A surface that mixes charged side chains with aromatic rings poses a double problem for a binder: it must cover the nonpolar parts without stranding the polar groups away from water or a partner. This site, on a hemerythrin domain-containing protein from Pseudobdellovibrionaceae, presented such a mixture across helices and loops, and the binder was a nanobody.

Target sequence: MKYTNVLIEDHEALRKLMKQVKSARLAPAKKEKALKLFFDLLDSHTEAEEMSLYKIRKENEWLRPDILEGLQEHRIAEELMAKIKRTKKRDLREAKIKVLCDYVKHHLDEEEEKLFPHFEKTISATQSKKLQKMYLAIREKTQKHQTEISHGAL

Starting nanobody: EVQLQASGGGFVQPGGSLRLSCAASGSLSSVEEIGWFRQAPGKEREFVSAISLSRSGTSYYADSVKGRFTISRDNSKNTVYLQMNSLRAEDTATYYCAPKYKIVKNKADLYWGQGTQVTVSS

Predicted structure:
């Protein structure tokens, strides 16, 4: 499976969770569970992407401007998640969640429509496989840590 | 959508000069940048230089060619040029030009066209 398809699969999982988080039909407890899963997946995906695909910005002037924009978008998403976590008023919290979801959706769309196709054209299959291994290793490490924190809180 | 044709390659001695042309057919409205890449036998394709099609016309260069290569655009001819001075044996490669699209709608738009051969030999 090529590296960008692995990234897109994680994007589809994020889109599915965002649908659940924004759902008018789900019970509040189910929406909160979906939100925690969404935050965990977003964190593991963005960290792994920054340690893999985004690292090519150091050697690749062609893709560097797009990657720098993606990095800033990751920082903004992290700030929005932190704000949501400390917001107690339900209506304000729901508004912040909607803004985060819309922002993340646009970020994922831009990567799939611009960054990933130009990456596929210009980065060799050998380098792409190396970046994929790094992505999967970091994502797995981050997800194991998230699971450990959850069990420790019990 | 856009078709780019690279030309102007040839044989040249070390220290010599060549100018490559990248002629566009079709509209450039969907294109953000035009870039030059090169591939020597047995090596991976590598970035050489790019120019933004915005009004700023910002140019980028790989470190290996900075100070020796100049990218430019003739808006009236829909053509991007790569002026290559002080050529070295390691510049020997097939040179390709390619668009960077604002949005990629069709995977076929990502195929590499034919390149132009540059050979630097004494």
């Amino acid at each position: 499976m090529k590296y960008t398809n692995v990234l897109i699969e994680d994007h589809e999982a994020l889109r599915k969770l965002m649908k659940q988080v924004k759902s008018a039909r789900l019970a509040p407890a189910k929406k909160e569970k979906a939100l925690k899963l969404f935050f965990d997946l977003l964190d593991s995906h963005t960290e792994a992407e920054e340690m893999s695909l985004y690292k090519i910005r150091k050697e690749n002037e062609w893709l560097r401007p797009d990657i720098l924009e993606g990095l800033q978008e990751h920082r903004i998403a992290e700030e929005l998640m932190a704000k949501i976590k400390r917001t107690k008023k339900r209506d304000l919290r729901e508004a912040k969640i909607k803004v985060l979801c819309d922002y993340v959706k646009h970020h994922l769309d831009e990567e799939e429509e611009k960054l990933f196709p130009h990456f596929e054209k210009t980065i060799s299959a050998t380098q792409s496989k190396k970046l994929q291994k790094m992505y999967l290793a970091i994502r797995e490490k981050t997800q194991k840590h998230q699971t450990e924190i959850s069990h420790g809180a019990l | 959508e856009v078709q780019l044709q690279a030309s102007g390659g040839g044989f040249v001695q070390p220290g010599g000069s060549l100018r490559l042309s990248c002629a566009a057919s079709g509209s450039l409205s969907s294109v953000e940048e035009i870039g030059w890449f090169r591939q020597a036998p047995g090596k991976e394709r590598e970035f050489v230089s790019a120019i933004s099609l915005s009004r700023s016309g910002t140019s980028y260069y790989a470190d290996s060619v900075k100070g020796r290569f100049t990218i430019s655009r003739d808006n009236s001819k829909n053509t991007v040029y790569l002026q290559m001075n002080s050529l070295r044996a390691e510049d020997t490669a097939t040179y390709y030009c390619a668009p960077k699209y604002k949005i990629v709608k069709n995977k076929a738009d990502l195929y590499w066209g034919q390149g132009t051969q540059v050979t630097v030999s004494s």

All structures were computed, and every effect on binding was judged from a model's assessment of the interface, not measured. Numbering runs sequentially along each chain and follows no antibody scheme.

In the starting design, the first baseline, the binder's framework residues Phe37 and Phe47 lay against the target's loop residue Trp62, while CDR3 ran along the helical stretch from target Glu113 to Lys121.

The first trial combined the CDR3 mutations Ala98→Tyr and Lys102→Tyr. The alanine had grazed target Trp62 and Lys121, and the lysine had grazed target Lys114. The pair was predicted to be neutral and was not kept. Tyr98 settled against Lys121 while binder Trp112 lost its packing there, so one contact may simply have replaced another.

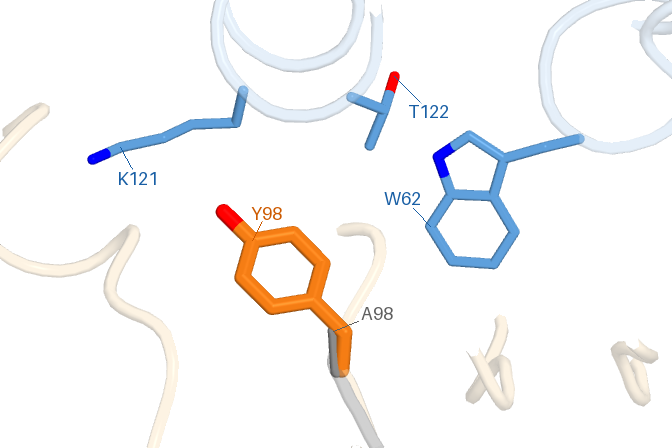
Ala98→Tyr is shown near Trp62, Lys121 and Thr122, with the old side chain gray, the new one orange and target residues blue. Dashes in these pictures mark polar contacts in a single prediction; only those that persist from model to model count as bonds in the text.

Asp109→Tyr changed a CDR3 residue that had only brushed target Lys121. It scored above the baseline and was carried forward. The ring lay against target Pro117, His118 and Lys121, and the residue hydrogen-bonded to His118 and, through its backbone, to Lys121. Binder Tyr111 also gained a backbone hydrogen bond to Lys121. Tyrosine probably suited this patch by offering both a flat surface and a polar tip.

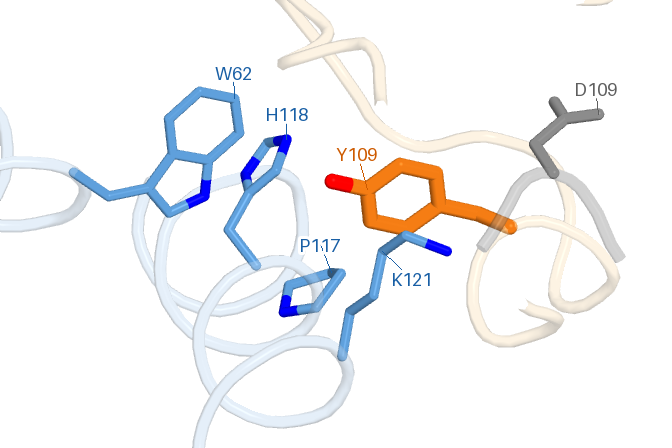
Asp109→Tyr is shown with target Trp62, Pro117, His118 and Lys121.

Tyr109→Trp enlarged the ring resting on target Pro117, His118 and Lys121. The mutation was predicted to weaken binding greatly, and tyrosine stayed. Tryptophan kept only a marginal contact with Lys121, suggesting that the larger ring could not occupy the same seat.

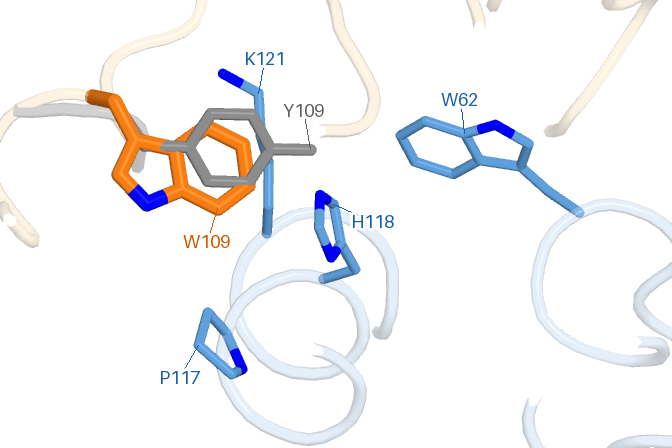
Tyr109→Trp appears beside target Trp62, Pro117, His118 and Lys121.

Ile103→Tyr replaced a CDR3 side chain that leaned on target Glu113. It came out far behind in the prediction. The variant could not be placed reliably on the target, so no contacts explained the result.

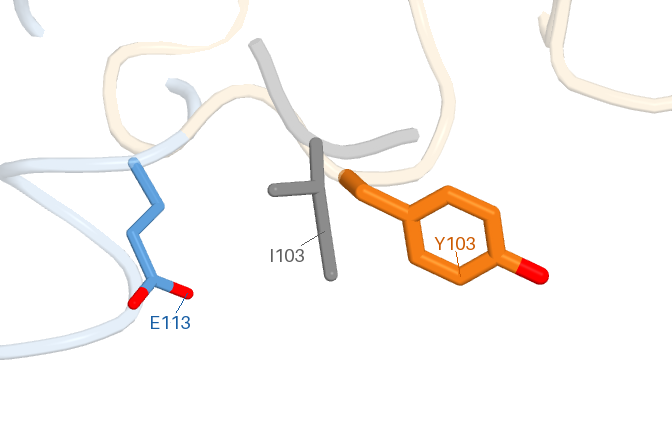
Ile103→Tyr is overlaid on the baseline pose beside target Glu113.

Leu110→Tyr altered the CDR3 residue lying against target Glu120 and Lys121. This scored far below the baseline and gave no dependable complex. Leucine may have fitted the hydrocarbon stems of those charged residues better than a rigid ring could.

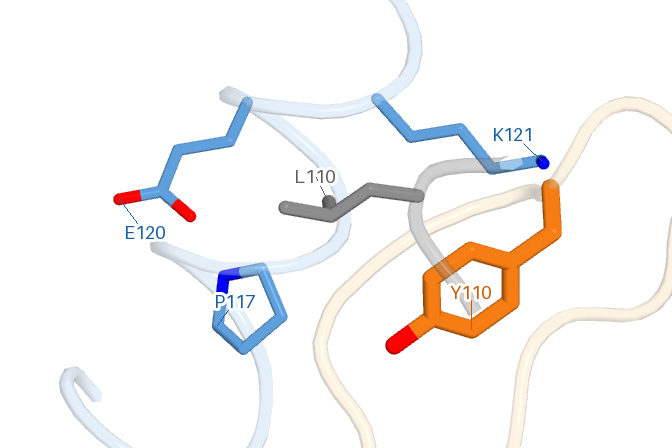
Leu110→Tyr is overlaid on the baseline pose with target Pro117, Glu120 and Lys121.

Lys100→Arg and Val104→Thr were tried together in CDR3. The lysine had formed a salt bridge with target Asp66, touched Trp62 and His118, and hydrogen-bonded to the Trp62 backbone. The valine had rested on target Pro117 and His118 and shared a backbone hydrogen bond with Glu113. The pair was predicted to be strongly deleterious, with no clear binding mode. Exchanging a valine methyl for a hydroxyl could have spoiled nonpolar packing, but neither mutation was isolated.

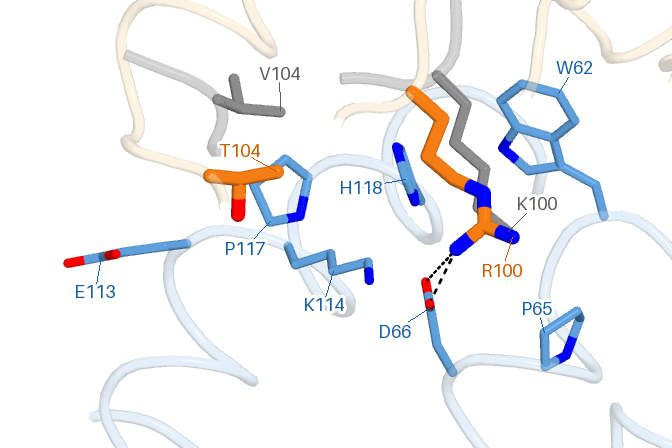
Lys100→Arg and Val104→Thr are shown with target Trp62, Asp66, Glu113, Pro117 and His118.

The next trial paired Gly35→Asp, at a CDR1 position just touching target Trp62, with Leu110→Ala, which shortened the side chain against target Glu120 and Lys121. The variant fell far behind in the prediction, and its placement was uncertain. Either the added charge or the lost packing could have been responsible.

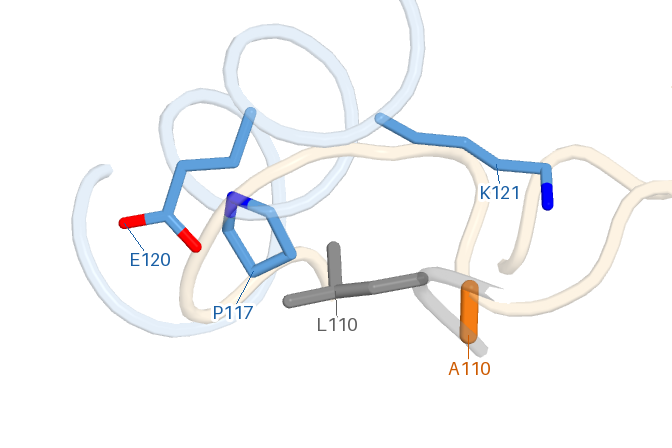
Leu110→Ala is superimposed on the baseline pose near target Pro117, Glu120 and Lys121.

Gly35→Asp was then made alone, at the edge of target Trp62. It too scored far below the baseline, without a credible complex. There may have been no room for a carboxylate near the indole ring. Because this mutation sufficed for a large loss, the effect of Leu110→Ala remained unknown.

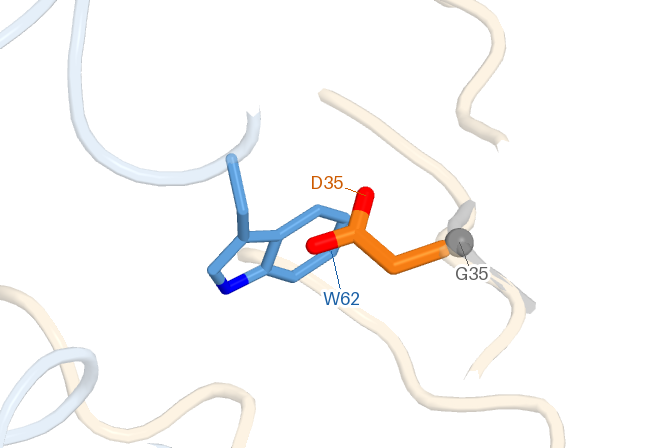
Gly35→Asp is overlaid on the baseline pose next to target Trp62.

Ala50→Lys, at a CDR2 position against target Trp62, was combined with Lys100→Arg, at the residue engaging target Trp62, Asp66 and His118. Together they were predicted to strengthen binding, and the variant became the baseline. Lys50 lay along target Glu61 and Trp62 and hydrogen-bonded to the Glu61 backbone. Arg100 kept the salt bridge, reached target Pro65 and hydrogen-bonded to His118, which binder Tyr109 ceased to do. The longer reach of both side chains may have outweighed arginine's approach to the like charge of target Lys114. Arginine's acceptance here also cast suspicion on Val104→Thr in the earlier pair.

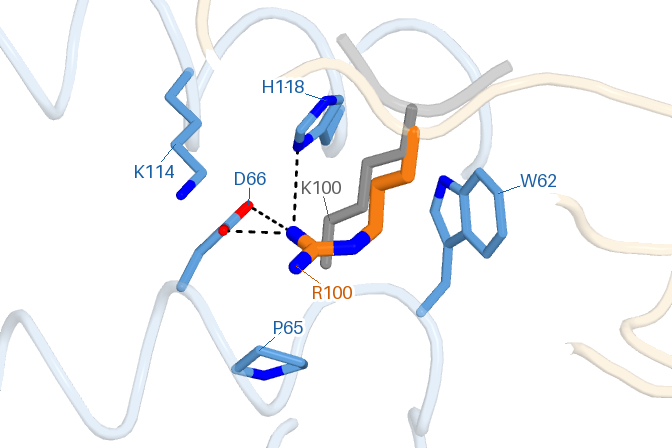
Lys100→Arg is shown among target Trp62, Pro65, Asp66, Lys114 and His118.

Glu32→Arg came with Tyr109→Phe. The CDR1 glutamate had formed a salt bridge with target Lys114 while sitting near Asp66, and the tyrosine had covered target Pro117, His118 and Lys121. The prediction put this variant far behind, with no settled pose. Reversing the charge beside Lys114 was a plausible cause, although the missing hydroxyl could also have mattered.

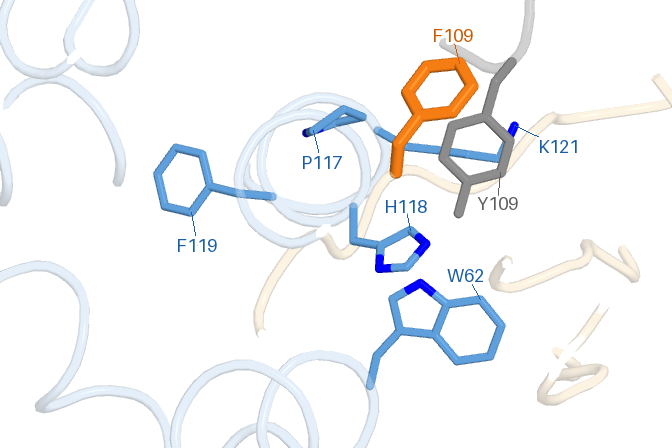
Tyr109→Phe is overlaid on the baseline pose with target Trp62, Pro117, His118, Phe119 and Lys121.

Glu32→Trp and Tyr111→Ile changed, respectively, the partner of target Lys114 and a CDR3 residue whose backbone bonded to target Lys121. They were predicted to weaken binding sharply, and no trustworthy arrangement emerged. Both replacements of Glu32 had removed its negative charge, which hinted at a role for the salt bridge, though neither was tested alone.

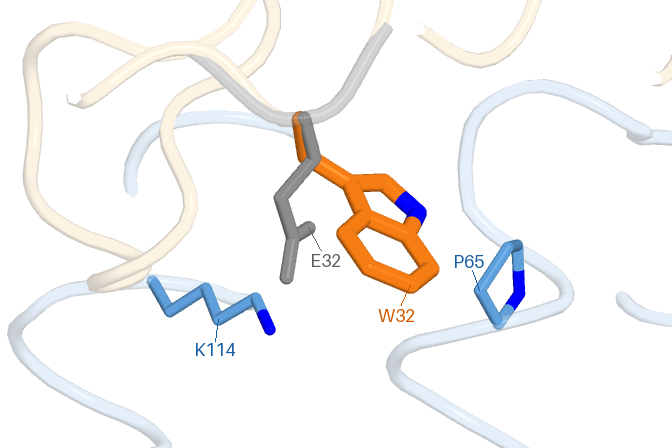
Glu32→Trp is superimposed on the baseline pose near target Pro65 and Lys114.

Tyr109→Leu put an aliphatic side chain in place of the ring on target Pro117, His118 and Lys121. It scored below the baseline. Leucine made no persistent contact, and binder Tyr111 lost its backbone bond to Lys121. A new salt bridge between binder Lys107 and target Glu120 apparently did not compensate, and hydrophobicity alone seemed insufficient here.

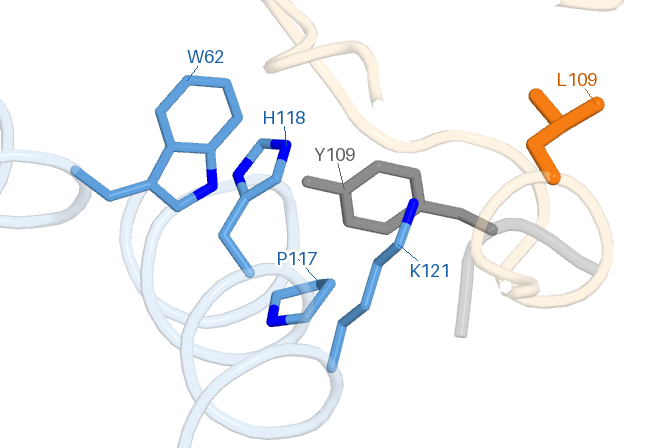
Tyr109→Leu appears with target Trp62, Pro117, His118 and Lys121.

Arg100→Gln removed the charge paired with target Asp66, while Leu110→Trp enlarged the residue against target Pro117, Glu120 and Lys121. The combination was predicted to be highly deleterious. Without a reliable structure, loss of the salt bridge could not be distinguished from crowding by tryptophan.

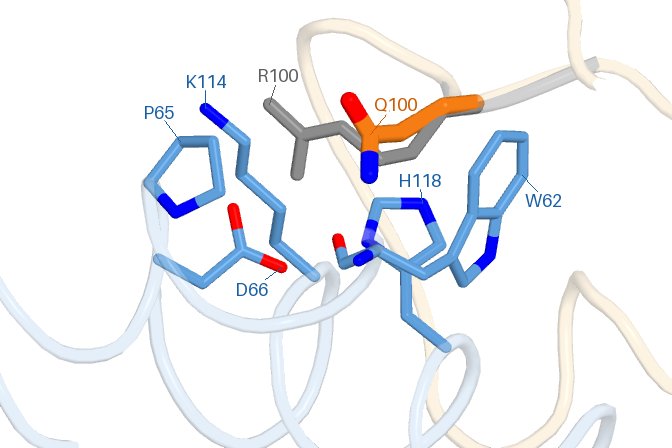
Arg100→Gln is overlaid on the baseline pose among target Trp62, Pro65, Asp66, Lys114 and His118.

Tyr109→Asp restored the starting residue at the position covering target Pro117, His118 and Lys121. It came out far behind in the prediction. Aspartate again only skimmed Lys121, and binder Arg100 lost its hydrogen bond to His118. This supported the inference that the ring both covered the helix and steadied neighboring contacts.

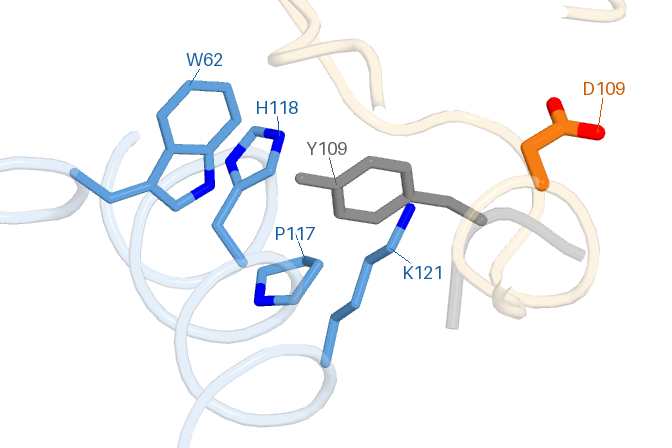
Tyr109→Asp is shown beside target Trp62, Pro117, His118 and Lys121.

Arg100→Leu and Val104→Thr altered the partner of target Asp66 and the valine contacting target Glu113 and Pro117. The variant scored far below the baseline, and its position on the target was unresolved. Leucine could not form the salt bridge, but the threonine was already suspect, so the cause stayed ambiguous.

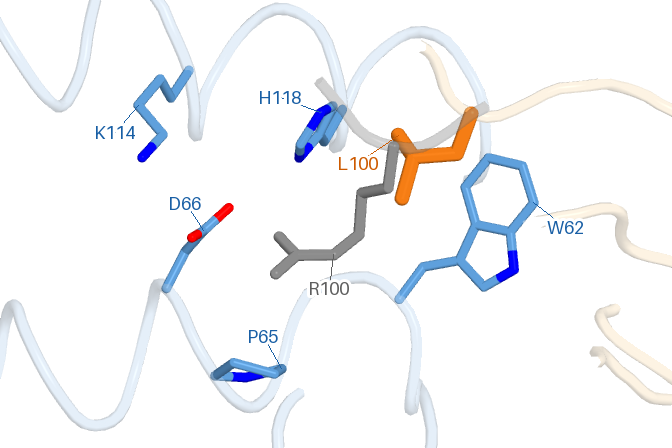
Arg100→Leu is shown with target Trp62, Pro65, Asp66, Lys114 and His118.

Lys50→Phe was paired with Pro99→Met. The lysine had engaged target Glu61 and Trp62, while the CDR3 proline had scarcely reached Trp62. Binding was predicted to be much weaker, with no convincing complex. Phenylalanine lacked lysine's side-chain hydrogen-bond donor, and removing proline may have loosened the base of the loop.

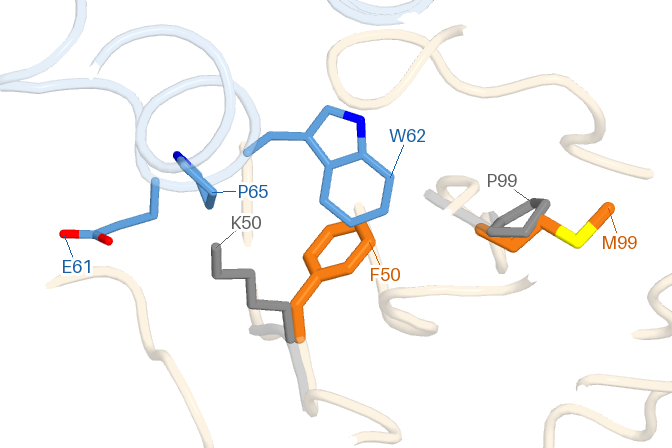
Lys50→Phe and Pro99→Met are overlaid on the baseline pose with target Glu61, Trp62 and Pro65.

Glu33→Asp shortened a CDR1 residue in glancing contact with target Trp62 and Pro65, and Tyr101→Leu changed a CDR3 residue whose backbone bonded to target His118. The pair came out ahead in the prediction and became the baseline. Asp33 still grazed Trp62, and Leu101 kept the backbone bond. Binder Phe47 regained packing against Trp62, while Arg100 lost its hydrogen bond to His118. These small shifts did not clearly explain the gain.

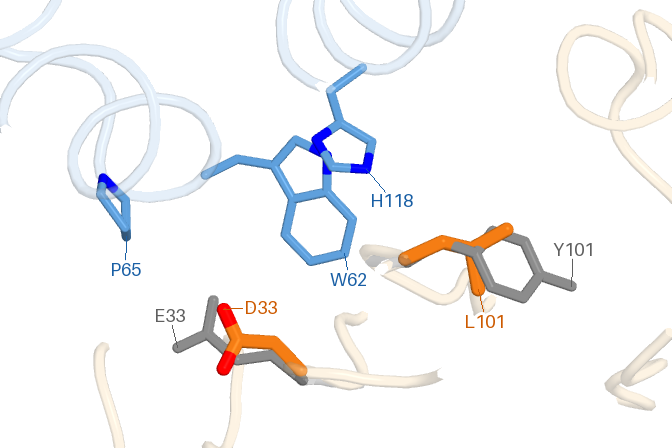
Tyr101→Leu and Glu33→Asp are shown with target Trp62, Pro65 and His118.

Ile103→Thr placed a smaller, more polar residue at the position against target Glu113. It scored far below the baseline and yielded no well-defined pose. Since tyrosine had also fared badly, isoleucine's particular size and nonpolar character probably mattered, whether for the contact or for the loop's shape.

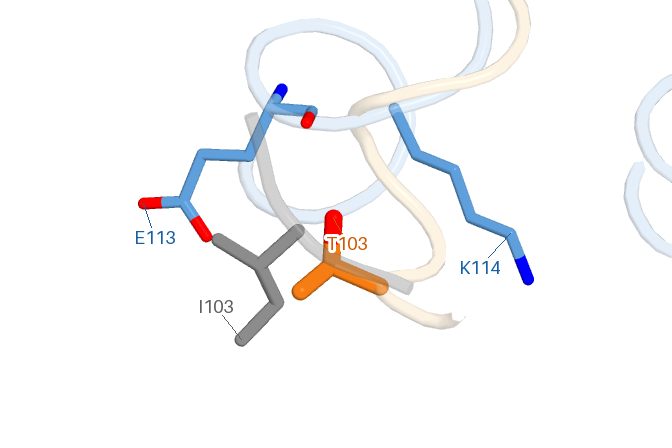
Ile103→Thr is superimposed on the baseline pose beside target Glu113 and Lys114.

The best design overall carried Glu33→Asp, Ala50→Lys, Lys100→Arg, Tyr101→Leu and Asp109→Tyr. It scored far above the starting nanobody, and its interface was predicted with confidence.

Final sequence: EVQLQASGGGFVQPGGSLRLSCAASGSLSSVEDIGWFRQAPGKEREFVSKISLSRSGTSYYADSVKGRFTISRDNSKNTVYLQMNSLRAEDTATYYCAPRLKIVKNKAYLYWGQGTQVTVSS

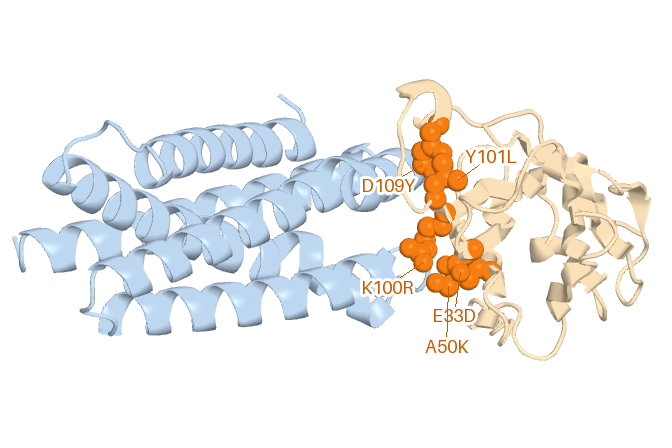
The whole final complex is shown with the target pale blue, the binder pale orange and the side chains that differ from the start as orange spheres.

Along the target's helix, the predictions most clearly favored tyrosine at binder position 109, spread over target Pro117, His118 and Lys121. Tryptophan, leucine and aspartate all did worse. Nearby, they favored medium-sized aliphatic side chains: Ile103, Leu110 and, less certainly, Val104. Hydrogen bonds involving backbone groups tied binder positions 101, 104, 109, 111 and 112 to the same helix.

Around target Trp62, the favored design retained binder Phe37 and Phe47 and supplied long, positively charged side chains, with Lys50 reaching the target's Glu61 backbone and Arg100 pairing with its Asp66. Binder Glu32 complemented target Lys114. These charge preferences were less secure, because they came only from paired mutations. The predictions argued against aspartate at binder position 35, tyrosine or threonine at 103 and an aromatic ring at 110, and more tentatively against threonine at 104 or the removal of either salt bridge.